# Mutating a nanobody against an autophagy-related protein

The target is a eukaryotic autophagy-related protein: MAKISFKMEHPLERRQAEAARIREKYPDRIPVIVERAEKSDIPDIDKKKYLVPADLTVGQFVYVVRKRIKLTPEKAIFIFIKNILPPTAAMMSAIYEENKDEDGFLYMTYSGENTFGSLIM

The starting nanobody (both chains are numbered sequentially): EVQLLESGGGEVQPGGSLRLSCAASGFKVSDSFLSWYRQAPGKQREWVSVILDSGYTEYAESVKGRFTISRDNAKNTLYLQMSSLRAEDTAVYYCAKLSDEDYELYLYWGQGTLVTVKP

The predicted pose of the binder on its target:
Amino acid sequence: MAKISFKMEHPLERRQAEAARIREKYPDRIPVIVERAEKSDIPDIDKKKYLVPADLTVGQFVYVVRKRIKLTPEKAIFIFIKNILPPTAAMMSAIYEENKDEDGFLYMTYSGENTFGSLIM
Amino acid sequence: EVQLLESGGGEVQPGGSLRLSCAASGFKVSDSFLSWYRQAPGKQREWVSVILDSGYTEYAESVKGRFTISRDNAKNTLYLQMSSLRAEDTAVYYCAKLSDEDYELYLYWGQGTLVTVKP
Repeated sequence: MAKISFKMEHPLERRQAEAARIREKYPDRIPVIVERAEKSDIPDIDKKKYLVPADLTVGQFVYVVRKRIKLTPEKAIFIFIKNILPPTAAMMSAIYEENKDEDGFLYMTYSGENTFGSLIM
Repeated sequence: EVQLLESGGGEVQPGGSLRLSCAASGFKVSDSFLSWYRQAPGKQREWVSVILDSGYTEYAESVKGRFTISRDNAKNTLYLQMSSLRAEDTAVYYCAKLSDEDYELYLYWGQGTLVTVKP
């Protein structure tokens, strides 16, 4: 059976309640969902949901994801928000406020290829 | 048991230099994401620099070319070499370790060391 996305697995009302609960209990953390791009051959991540300190940069979080999928040093990883590569120096808190979903989570997709949003070769 | 202890702060004239140290215990600095942050009076804490377990470094734009993050794995110590100091660099400086072994990430913080650049 194909792997089910977080949004397919959980109804909107439950996602909203969960994100609200996290933000209330952990106001210095950002609730983030990390999923593999559907057609990438990069290793899958074992856990999708992360509570991320507001003070981390995007680049620091990318390295966390690399370690969690045990990506070898020579392999590239690209992390997208709404099919766009965010600046690595941006703060996760700024990215969250600009890009959070209606349910209150920040969604990020990772791939071994830089093919989202820029397919013109 | 993660402990971080900053030292090396003090008063300095504009254009001067200081080296901050962060003695670590309970973990290996070589295996860790380590950062410097600072908080000026009345301002939010801001990120200054990071060194990753790979040795990769990154800096906030406001300190590039003036500050250098480094570590001594044998002494289990993180450093911040600051030069060309300016009045706006006056702040309490904190070292921090990212906990990245669980899905609930968080930063361990030291107690801070005060750097005062006299106007």

All structures and binding effects here come from computed models of the complex, not from measurements.

## The hydrophobic patch and its neighbours

The first candidate carries L107V, shortening a CDR3 leucine that rests on target P53. Predicted affinity decreases sharply, and the nanobody can no longer be placed reliably. Valine probably lacks the reach to cover this surface.

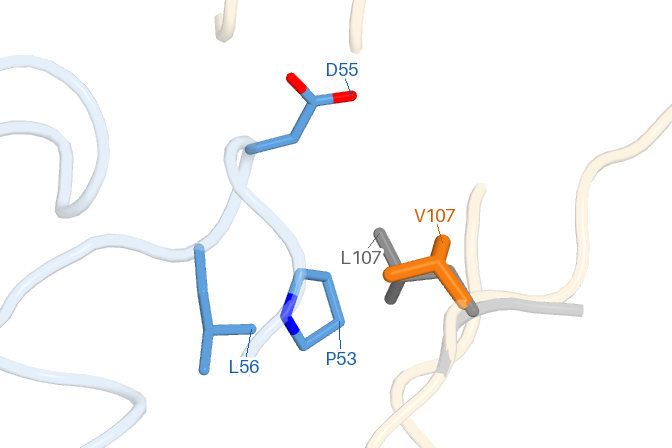
L107V beside target P53, D55 and L56, with the old side chain gray, the new one orange and target residues blue. Only one of the repeated predictions is pictured each time, with dashes for its possible hydrogen bonds; the text goes by what most predictions agree on, which may be fewer bonds.

L98G removes the CDR3 side chain that lies against target L56. This is predicted to be very damaging. No trustworthy complex emerges, likely because glycine leaves a hydrophobic gap and loosens the loop.

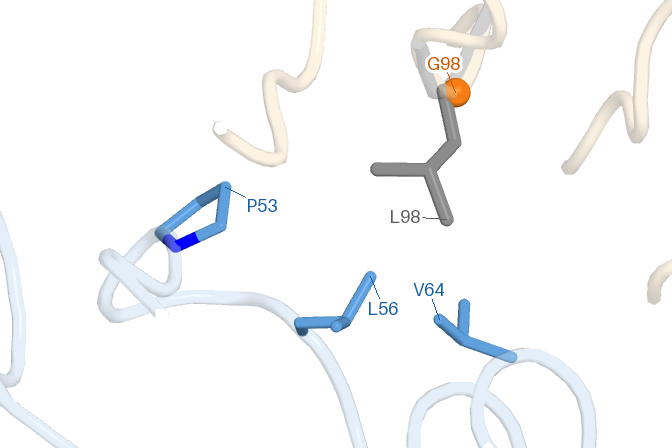
L98G with target P53, L56 and V64.

In CDR2, L52I changes the branching of a residue touching target Y63. The mutation is predicted to be harmless but brings no gain, so the parent sequence stays. Isoleucine also meets Y63, suggesting that either aliphatic shape suits the ring.

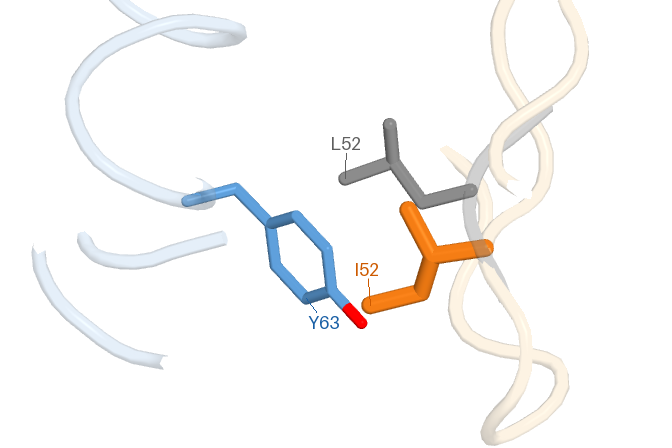
L52I next to target Y63.

L105R replaces a CDR3 leucine that nestles among target V52, P53, F61 and V64 while its backbone hydrogen-bonds to target R29 and L51. It is predicted to impair binding severely. The binding mode becomes uncertain, plausibly because a long, charged side chain cannot be buried in such a nonpolar pocket.

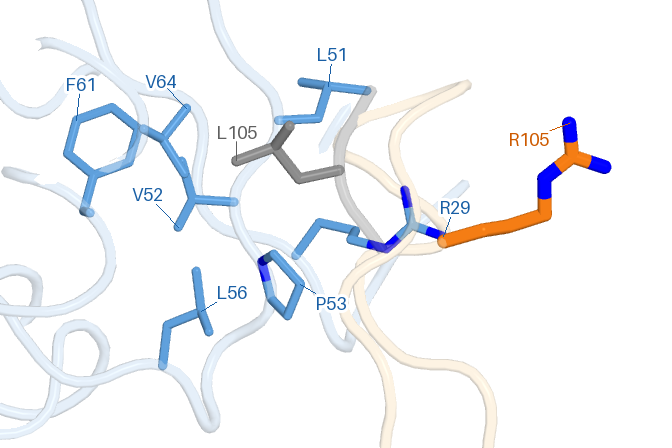
L105R laid onto the parent's pose, with target R29, L51, V52, P53, L56, F61 and V64.

L107F puts an aromatic ring in place of the leucine on target P53. Predicted affinity increases, and this candidate becomes the parent sequence. F107 spans target P53, D55 and L56, although binder D100 loses its salt bridge to target K67. Taken with the valine result, this suggests that the position rewards broader hydrophobic coverage.

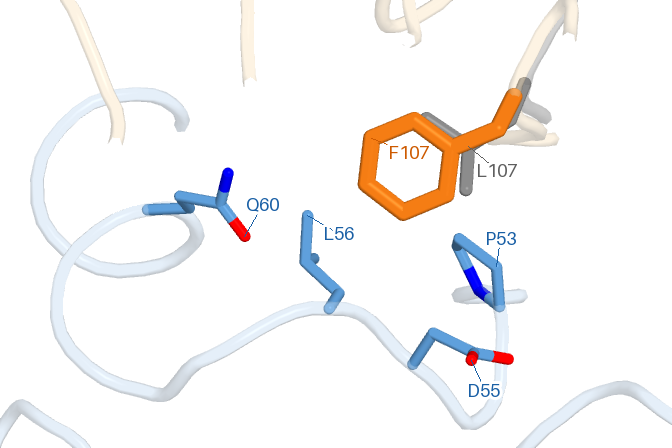
L107F with target P53, D55, L56 and Q60.

L105I reshapes the leucine that, in this parent, contacts target V52, F61 and V64 and pairs with the backbone of target L51. The modelled interface deteriorates. Isoleucine keeps those interactions and adds target Y50 and P53, while binder Y103 loses its contact with Y50. The contacts offer no clear explanation, but branching close to the backbone may fit the pocket less comfortably.

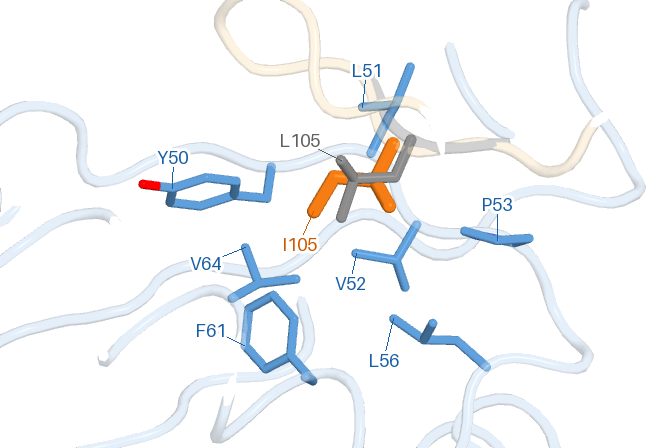
L105I among target Y50, L51, V52, P53, L56, F61 and V64.

S54M lengthens a CDR2 serine that has no consistent target partner. Predicted affinity is essentially unchanged, and serine stays. Methionine reaches target Y63, but contacts from binder D102 and Y103 drop out, so any gain may be small or offset.

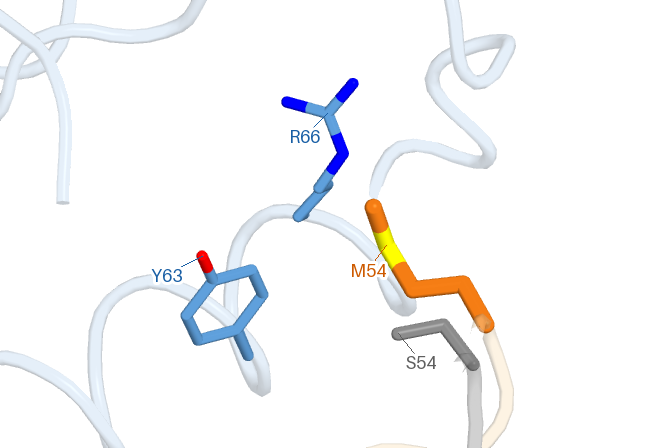
S54M near target Y63 and R66.

L98D introduces a carboxylate where leucine meets target L56. It is predicted to be very harmful. As with glycine, the complex cannot be modelled with confidence. A likely cause is lost hydrophobic contact, compounded by the cost of stripping water from a charge.

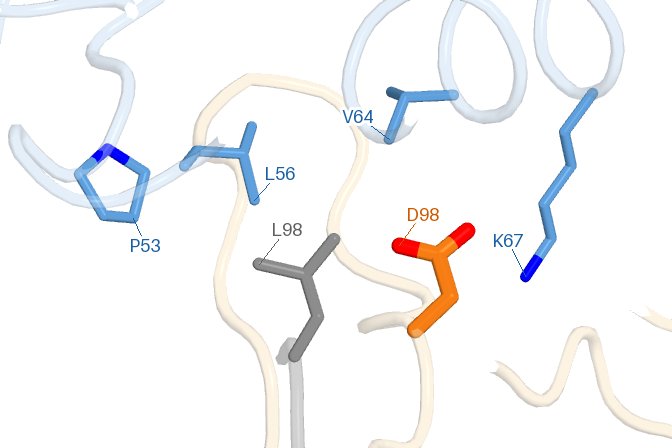
L98D with target P53, L56, V64 and K67.

L98M exchanges the same leucine on target L56 for a flexible, unbranched hydrophobe. Predicted affinity decreases. Methionine touches target V64 instead, and binder F33 shifts from target V64 and K67 to Q60. All three substitutions suggest that position 98 depends on leucine's shape as well as its nonpolar character.

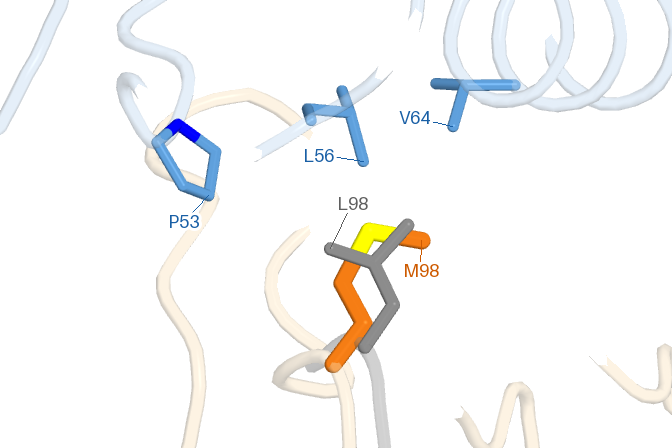
L98M with target P53, L56 and V64.

## CDR3 beside target R29 and R68

Y106P replaces a tyrosine that leans on target R29. The modelled interface deteriorates drastically, leaving no dependable binding geometry. Proline restricts the backbone and removes its amide hydrogen, which could misalign binder L105 and F107 on either side.

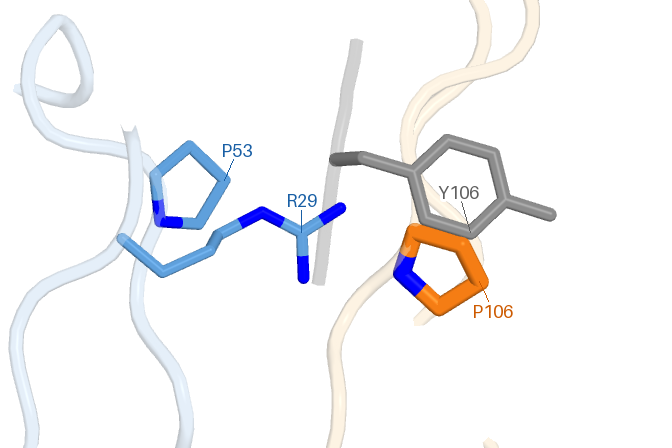
Y106P beside target R29 and P53.

D102G removes an acidic side chain touching target K47, at a position whose backbone hydrogen-bonds to target R68. It is predicted to improve binding and joins L107F in the parent sequence. G102 keeps the bond to R68, while binder E101 loses its own. No added contact accounts for the gain; perhaps glycine lets the loop turn with less strain.

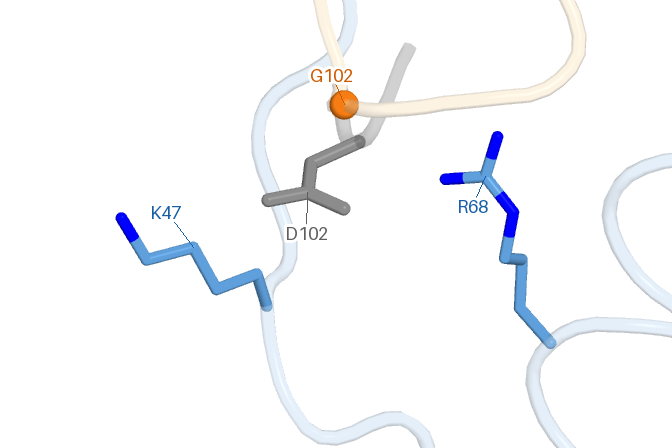
D102G with target K47 and R68.

Y106Q changes a tyrosine that now only grazes target R29 and P53. The mutation is predicted to be tolerated, with no advantage, and is not kept. Glutamine is just as loosely engaged, which supports the idea that proline's problem lies in the backbone more than in the missing ring.

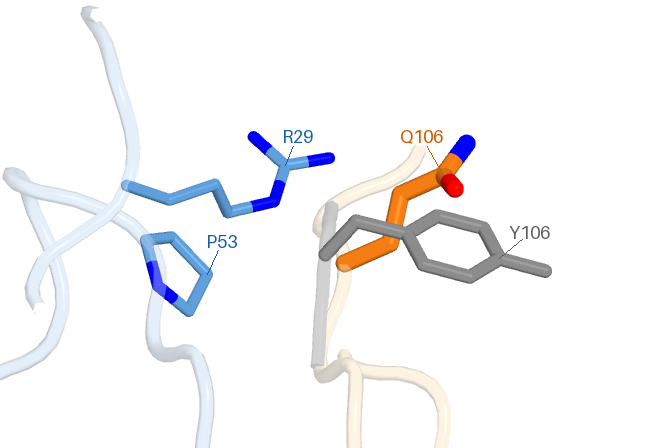
Y106Q beside target R29 and P53.

## The target helix and the interface rim

Y56W enlarges a CDR2 aromatic residue that brushes target Y63. Predicted affinity holds steady, so the parent sequence is retained. Tryptophan both lies against Y63 and hydrogen-bonds to it, but these interactions may do little more than replace those with water.

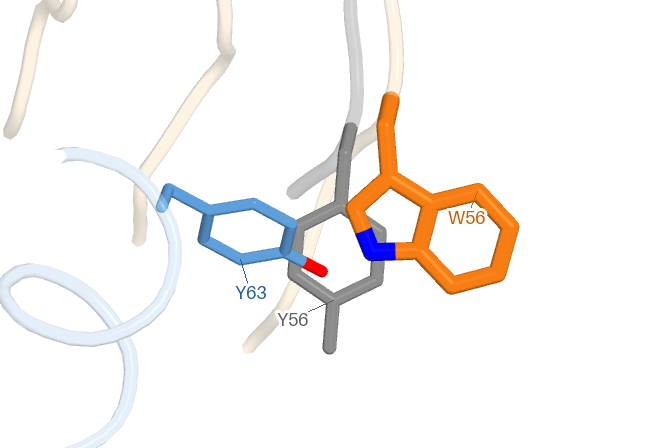
Y56W next to target Y63.

D100Y trades charge for an aromatic ring at a CDR3 position in marginal contact with target R68. It is predicted to be harmless, without benefit, and is left out. Tyrosine hardly engages R68 either, suggesting that this side chain contributes little in the current parent.

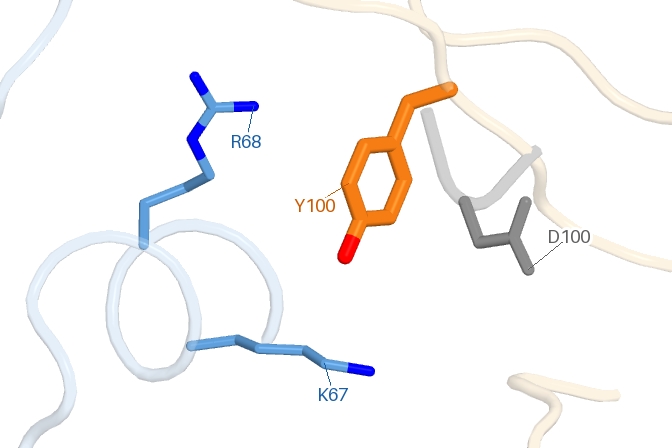
D100Y with target K67 and R68, the old binder laid onto the new pose.

In CDR1, S35F replaces a small residue that hydrogen-bonds to target Q60. This is predicted to impair binding. Phenylalanine contacts target L56 and Q60 but cannot supply the hydrogen bond. The site probably favors a small polar partner for the glutamine, and a ring may also crowd it.

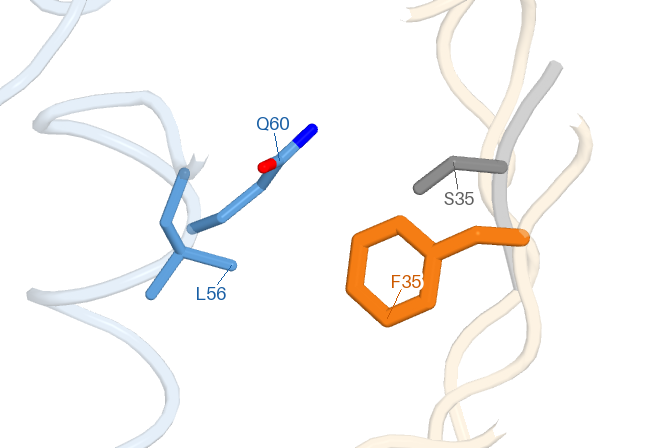
S35F with target L56 and Q60.

F33I trims a CDR1 residue lying across target Y63, V64 and K67. The mutation is predicted to be advantageous and enters the parent sequence. I33 touches only Y63, while binder D53 gains a hydrogen bond and close contact with that tyrosine. The smaller side chain may let CDR2 settle more snugly against the helix.

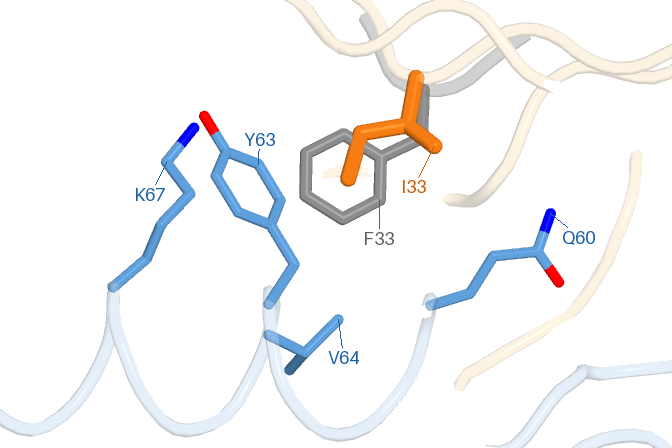
F33I with target Q60, Y63, V64 and K67.

E104H swaps out a CDR3 glutamate that sits against target L51. Predicted affinity stays about level, and the mutation is not carried forward. Histidine keeps that contact, reaches target Y26 and R29, and hydrogen-bonds to R29. Losing a negative charge near the arginine might cancel these additions.

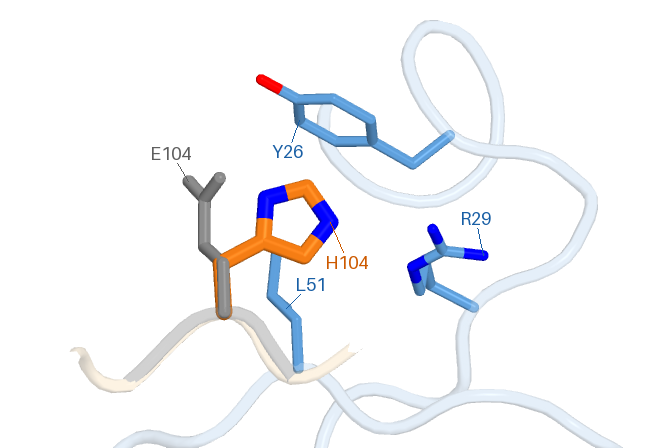
E104H with target Y26, R29 and L51.

S54A removes the hydroxyl from a serine that just skims target Y63. It is predicted to be tolerated but no better, so serine remains. Alanine makes similarly faint contact. Together with the methionine result, this points to a permissive edge position.

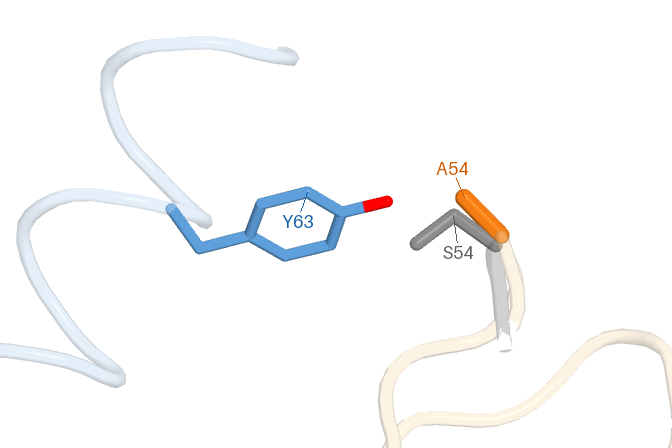
S54A near target Y63.

## What the target wants from a binder

The best candidate is F33I/D102G/L107F, which has a confidently modelled interface and is predicted to bind far better than the starting nanobody: EVQLLESGGGEVQPGGSLRLSCAASGFKVSDSILSWYRQAPGKQREWVSVILDSGYTEYAESVKGRFTISRDNAKNTLYLQMSSLRAEDTAVYYCAKLSDEGYELYFYWGQGTLVTVKP

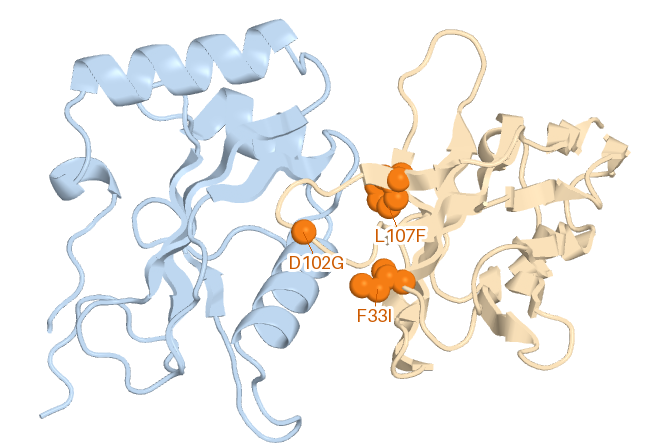
The final complex, with the target pale blue, the binder pale orange and the F33I/D102G/L107F side chains as orange spheres.

The predictions favor a CDR3 that pairs with the backbone of target L51, through binder Y103 and L105, and presents well-fitted hydrophobic side chains. Among the residues tried, that means leucine at 105 against target V52, F61 and V64, leucine at 98 against target L56, and phenylalanine at 107 across target P53, D55 and L56. Glycine is preferred to aspartate at binder position 102, where the backbone holds target R68.

Along the helix, the models favor serine at binder position 35 for target Q60 and isoleucine at 33 for target Y63, with binder D53 engaging target Y63 and K67. Framework residues Y37, R45 and W109 gather around target D55, and binder W47 covers target T57 and A89, though no mutation tests their importance. Binder positions 52, 54, 56, 100 and 104 accept the substitutions tried without a predicted gain, even when contacts are added.

The predictions argue against charge at binder positions 98 and 105, glycine at 98, a shorter side chain at 107, proline at 106 and a bulky ring at 35. Even the conservative swaps tried at the two anchoring leucines, 98 and 105, are expected to cost affinity.